Designing a minibinder against a PaaI family thioesterase

The binder covers a patch of a PaaI family thioesterase from Betaproteobacteria, made up of a proline-rich loop near the N-terminus, a strand with the turn that follows it, and the end of a helix. All structures and outcomes here come from computation, and no affinity has been measured.

Target sequence: MSTHAPPQAHPQPFPIAIPFAHHLGLQFYGATEDRAEVRVWLQPPHLNGWGVAHGGLLLTMMDISMALAARSGHQEGPGVATIELKTSFLRPAEGELRGIGTVLQRTVSMAFCEGRVLNAQGDLCAHATATFKFLGGVSAPARPPR

Starting binder, 71 residues: SSKRPDETNEEYARRLIGSKIEYQGQVVEVYYAELLPDGEAVSLSFKMRNPQGKLIRVFNAIYVDDIVEVN

The two are predicted to dock like this:
Amino acid sequence: MSTHAPPQAHPQPFPIAIPFAHHLGLQFYGATEDRAEVRVWLQPPHLNGWGVAHGGLLLTMMDISMALAARSGHQEGPGVATIELKTSFLRPAEGELRGIGTVLQRTVSMAFCEGRVLNAQGDLCAHATATFKFLGGVSAPARPPR
Amino acid sequence: SSKRPDETNEEYARRLIGSKIEYQGQVVEVYYAELLPDGEAVSLSFKMRNPQGKLIRVFNAIYVDDIVEVN
């Protein structure tokens, strides 16, 4: 087996079927407890009329990464549904982008998350907060494993 | 992969639950496994140590052909 950097070093298959992520060419860089990362190298279909990343693409990167983070401790049932997501677009985004979702808090039925999109220089291009509902009504304990 | 010649990818994925695999230089025990709809990759959960030595939960997928089982 090759030795590689931590789980975020190479793209991996998504751990759930996300047809829209595949359609957009998003790559998965791991979902560990409370954090998940997706990346994209911008292509012409991703751009808005000004030639930078469409806000909808950035929103989608954050929605998917936050949802994967929320679900990383709760694989039972059909997963999570986005209840509410609010995004601020802070900087034009170009080149390779990283969408990072983190869990701020979980209850037995919901997860509260934060999303970020960073460019290759580490600049914050977009920020989001979101609420997800665990589907199926049953969830694992909200605590990370020791 | 130690998948058997007469075993489907779905049967193999089911058998992975409770088994040990090698992942990024660590031996980890799989506690969740499900074959993805593409029929080629298995969604897996296991615990591993991060660079700080803390045990963390991982939720990733690995292609059947890339899974390395450990005895």

Each mutant is compared with the template, the best design so far. Residues belong to the binder unless marked as the target's.

1. Q: What do S45Q in strand 3 and R57K in strand 4 do to the starting design? A: They are predicted to strengthen binding, and this mutant becomes the template. Q45 still rests against target Q75 but loses serine's hydrogen bond to it. K57 keeps the backbone pairing with target E33, adds another backbone hydrogen bond to it and reaches target G73. Nearby, Y31 takes over from Y32 and F59 against target Q75. The tighter strand pairing may help, but neither replacement is tested alone.

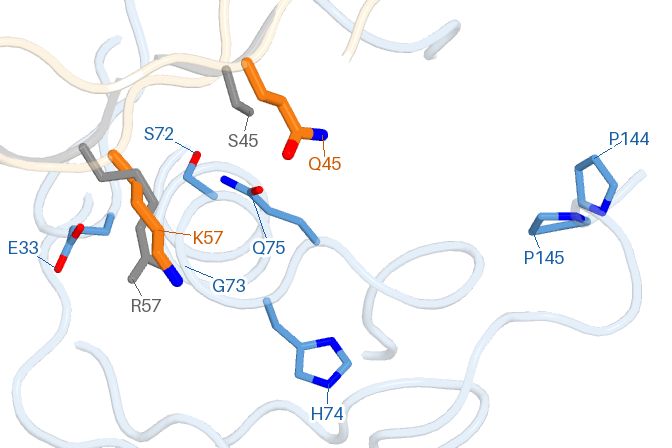
R57K and S45Q near target E33, G73 and Q75, with old side chains in gray, new ones in orange and target residues in blue. These views use one predicted model apiece and draw its polar contacts as dashes; the discussion ignores those that don't recur across predictions.

2. Q: How does the template take A41Y in strand 3 with F59L in strand 4? A: The pair is predicted to weaken binding greatly. In the template, A41 lies against target P13, and F59 against target P15, I16, R71 and S72. The mutant has no reliable placement, so its contacts cannot tell us which replacement is responsible.

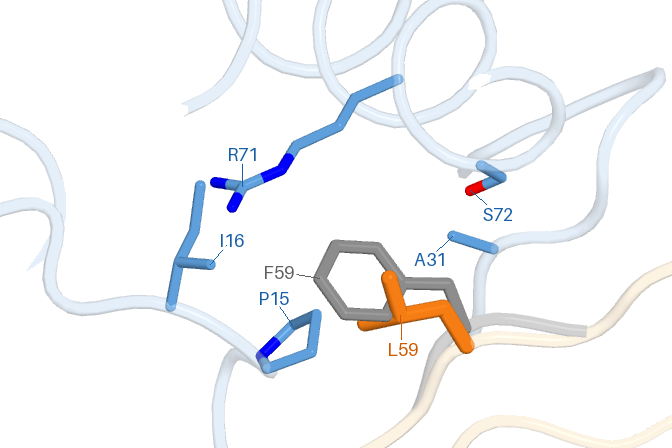
F59L laid onto the template's pose, near target P15, I16, R71 and S72.

3. Q: And if A41Y is paired with V58A in strand 4? A: This too is predicted to weaken binding sharply, leaving no dependable pose. V58 only grazes target A31 and T32, so suspicion falls on the shared tyrosine, which may be too large to sit against target P13.

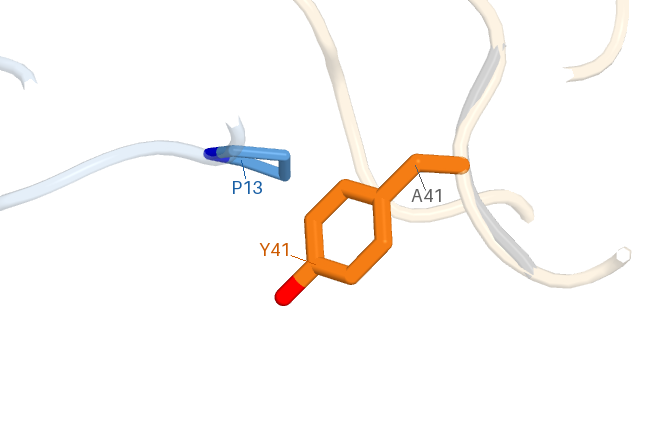
A41Y laid onto the template's pose, beside target P13.

4. Q: What about F59M and A61Q, both in strand 4? A: They are predicted to weaken binding severely, and no trustworthy complex emerges. A flexible chain replaces the ring at 59, while a longer, polar side chain replaces the methyl group lying on target P13 and P15. Either could spoil the fit against the prolines.

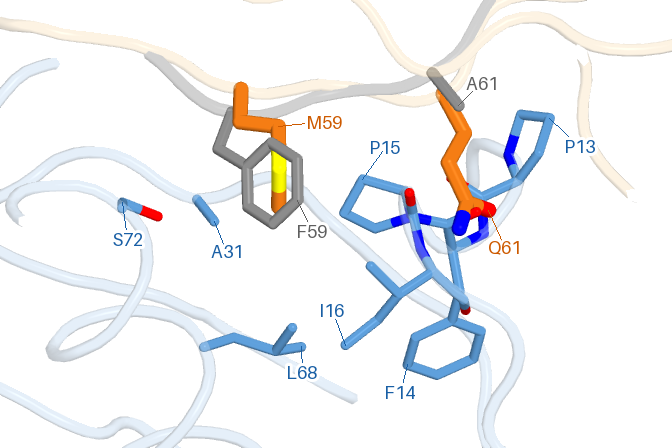
F59M and A61Q laid onto the template's pose, near target P13, P15, I16 and S72.

5. Q: What happens when F59L comes with I56V, also in strand 4? A: This mutant is predicted to strengthen binding and is the new template. V56 covers target T32 and E33 as isoleucine did. L59 gives up target I16 but keeps target P15, R71 and S72, along with its backbone bond to target A31. Q45 gains a hydrogen bond to the backbone of target S72. The credit cannot be divided, but an aromatic ring at 59 appears unnecessary.

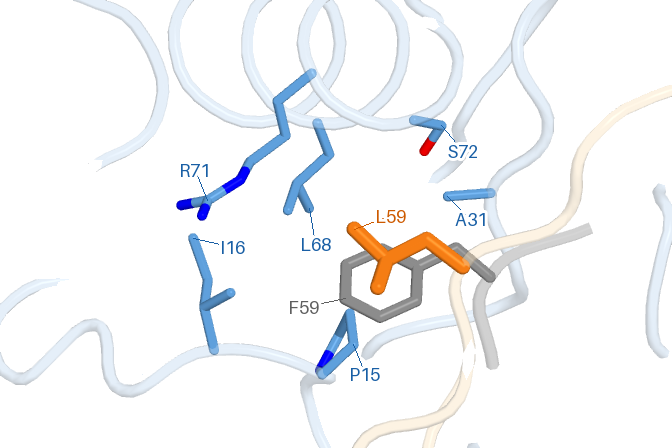
F59L among target P15, I16, A31, R71 and S72.

6. Q: Where do L36A, in a loop, and L59T take us? A: They are predicted to weaken binding drastically, with no credible pose. Both leucines touch target P15, and L36 also meets target I16. Shortening them together probably strips too much nonpolar cover from this loop.

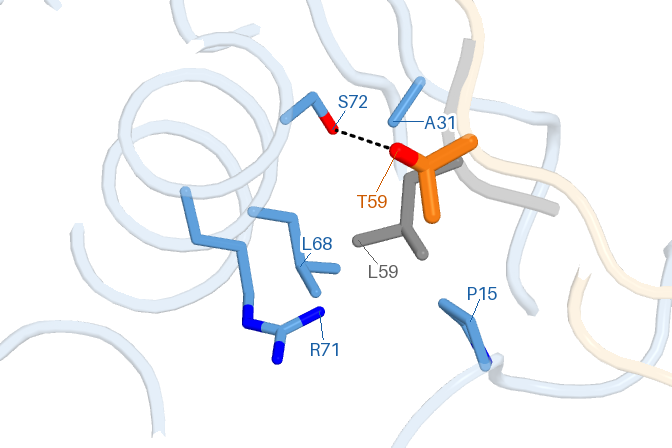
L59T near target P15, A31, R71 and S72.

7. Q: How do A33T in strand 2 and V58H fare? A: They are predicted to weaken binding. Position 33 has no lasting contact with the target before or after. H58 presses on target T32, which valine only brushed, while N60 loses its hydrogen bond to target Q12. The ring may crowd the paired strands, though A33T could also contribute.

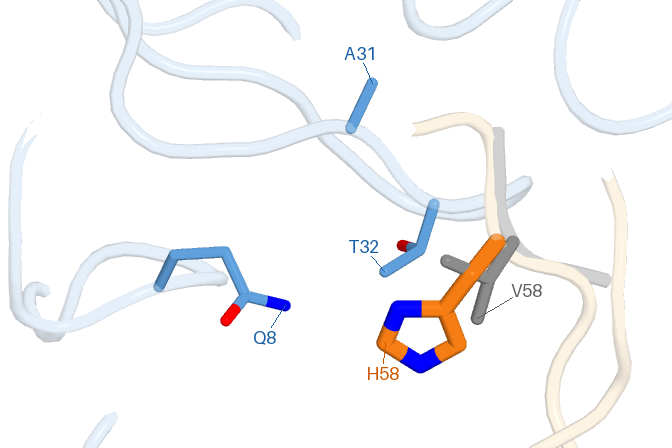
V58H beside target A31 and T32.

8. Q: What follows from R14E in helix 1 together with A33N? A: The mutant is predicted to weaken binding substantially. Neither position touches the target consistently, before or after, yet Q45 loses its bond to target S72 and N60 its bond to target Q12. The contacts leave the size of the loss unexplained; an effect on the binder's own fold is possible.

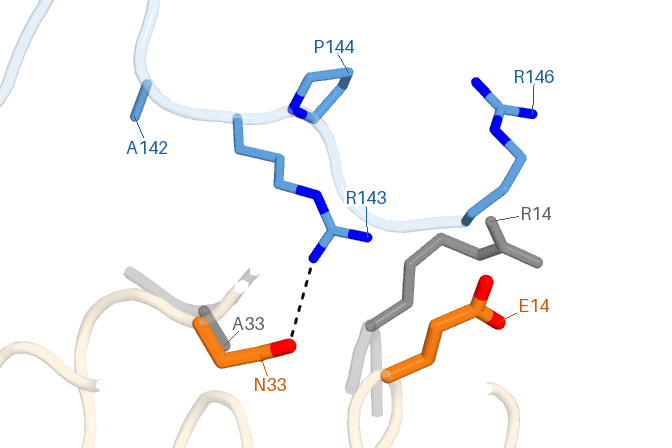
R14E and A33N, shown with target A142, R143, P144 and R146.

9. Q: What does A41Y do alone? A: It is predicted to weaken binding greatly, and the binder again finds no reliable pose. The space against target P13 seems to fit a methyl group but not a phenol ring. This replacement could by itself account for mutants 2 and 3.

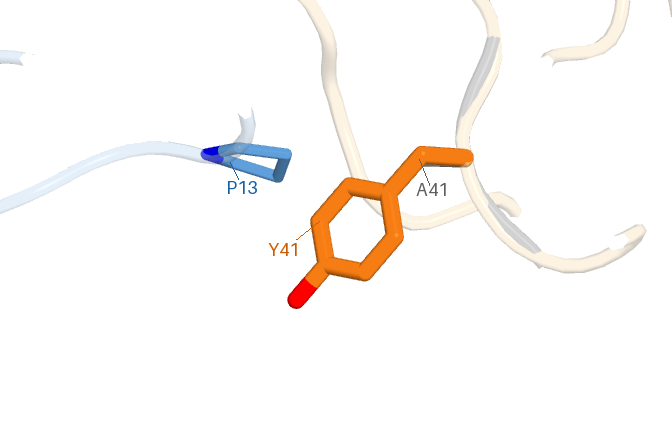
The lone A41Y replacement laid onto the template's pose, next to target P13.

10. Q: What is the effect of N60A in strand 4? A: It is predicted to strengthen binding and is carried forward. N60 forms hydrogen bonds with target Q12 and the backbone of target A31, whereas A60 only skims target Q12 and P15. The bond from Q45 to target S72 also disappears. Lost contacts do not explain a gain, but perhaps the asparagine's bonds never repaid the cost of shedding its water.

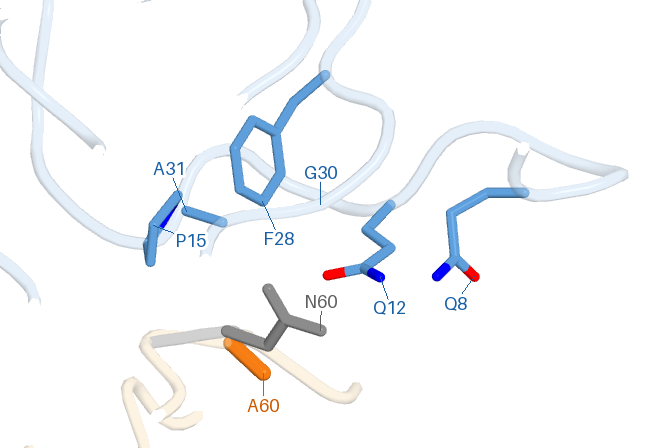
N60A near target Q12, P15 and A31.

11. Q: What comes of Q24L, in a loop, with K54T in strand 4? A: Together they are predicted to weaken binding markedly. Q24's faint contacts with target Q8 and Q12 vanish, as does K54's salt bridge with target D34. The binder shifts, and V56 leaves target T32. Losing a partner for the acidic side chain may matter, but the two effects cannot be separated.

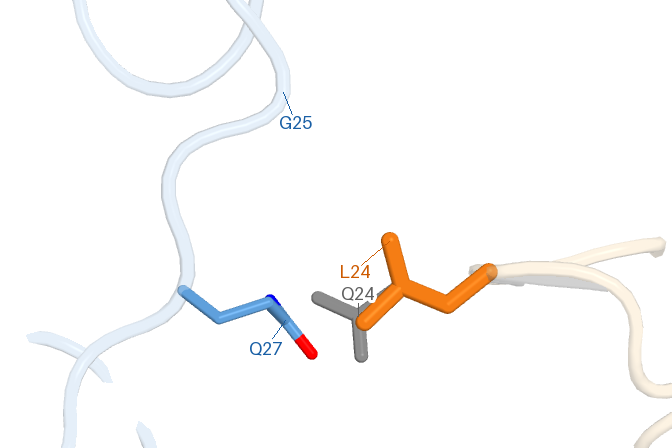
Q24L near target G25 and Q27, with the old binder laid onto the new pose.

12. Q: How does V58A behave by itself? A: It is predicted to strengthen binding, and it joins the template. A58 settles against target T32, which valine hardly reached. M48 now meets target T32 too, and N50 forms a hydrogen bond with target D34. A smaller side chain plausibly lets the strands draw closer. The gain comes even though K54 loses its salt bridge, L36 leaves target I16 and L59 leaves target S72.

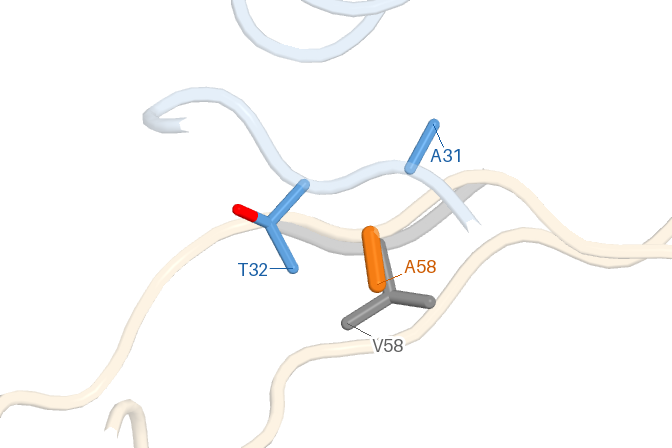
V58A next to target A31 and T32.

13. Q: What if we make M48E in strand 3? A: It is predicted to weaken binding severely, with no convincing placement left. Methionine offers target T32 a nonpolar surface. Glutamate would put a negative charge there, close to the acidic target E33 and D34, so repulsion and the cost of burying a charge are likely causes.

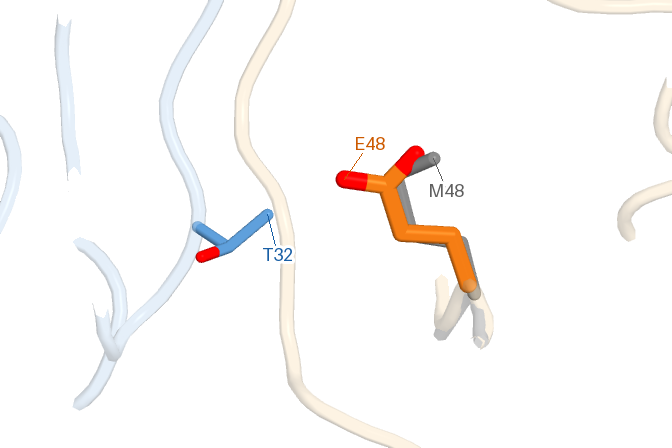
M48E laid onto the template's pose, beside target T32.

14. Q: And N50H, further along strand 3? A: This is predicted to weaken binding. Asparagine's hydrogen bond to target D34 gives way to a glancing contact from histidine, whose ring may be poorly placed to donate one. K54 regains its salt bridge with target D34, apparently without making up the difference.

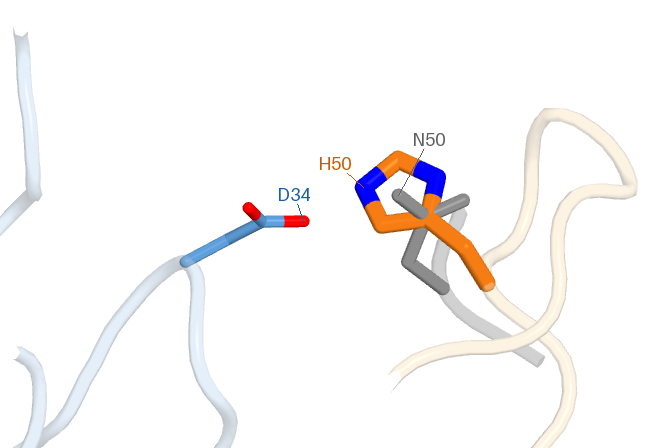
N50H beside target D34.

15. Q: How about L36F with K57N? A: The combination is predicted to weaken binding by a wide margin. F36 touches target I16 as well as target P15, but S43 no longer rests on that proline. N57 keeps the backbone bonds to target E33 and adds a side-chain bond, yet loses lysine's packing along target E33, G73 and Q75. Crowding at 36 or lost reach at 57 could be responsible.

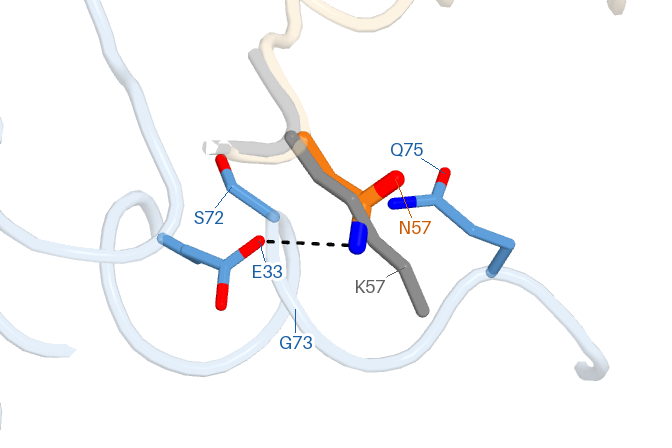
K57N near target E33, G73 and Q75.

16. Q: What does Y31N in strand 2 change? A: It is predicted to leave binding about the same, and the template stays. Tyrosine lies against target Q75 and forms a hydrogen bond with it, while asparagine makes no steady contact. That interaction seems to contribute little.

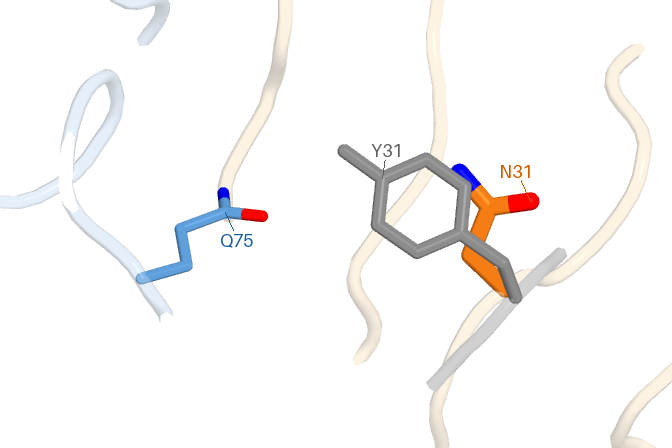
Y31N near target Q75.

The best design overall is mutant 12, which carries S45Q, I56V, R57K, V58A, F59L and N60A. It has a confidently modelled interface and is predicted to bind far more strongly than the starting design.

Final sequence: SSKRPDETNEEYARRLIGSKIEYQGQVVEVYYAELLPDGEAVSLQFKMRNPQGKLVKALAAIYVDDIVEVN

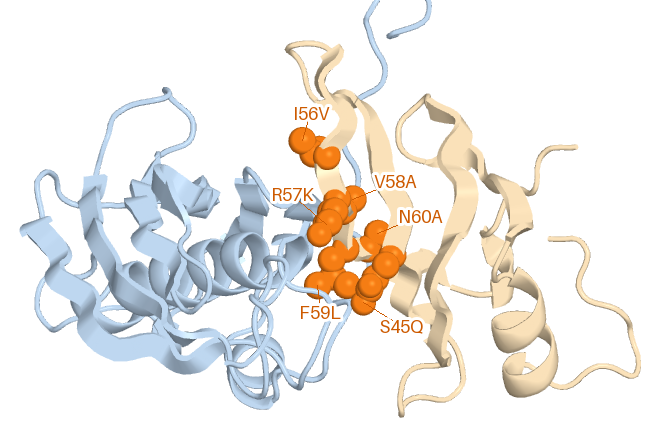
The final complex, with the target in pale blue, the binder in pale orange and side chains that differ from the start as orange spheres.

So what does this target want? The predictions favor a binder whose strand 4 pairs with the target's strand, through backbone bonds from 57 to target E33 and from 59 to target A31. Along that strand, they favor alanine at 58 and 60, and a long lysine at 57 reaching toward target G73 and Q75.

Against target P13 and P15, the favored surface is closely fitted and mostly nonpolar: alanine at 41 and 61, leucine at 36 and 59, and Y63, with S43 bonding to the target backbone. Target T32 suits nonpolar neighbours such as M48 and V56, and target D34 suits the hydrogen bond from N50. Y31 appears dispensable.

The predictions argue most directly against tyrosine at 41, glutamate at 48 and histidine at 50. Paired replacements also suggest caution with bulk at 58 or 61, with shortening 36 and 59 together, and with changes at 14 and 33, even though these last two make no steady contact with the target.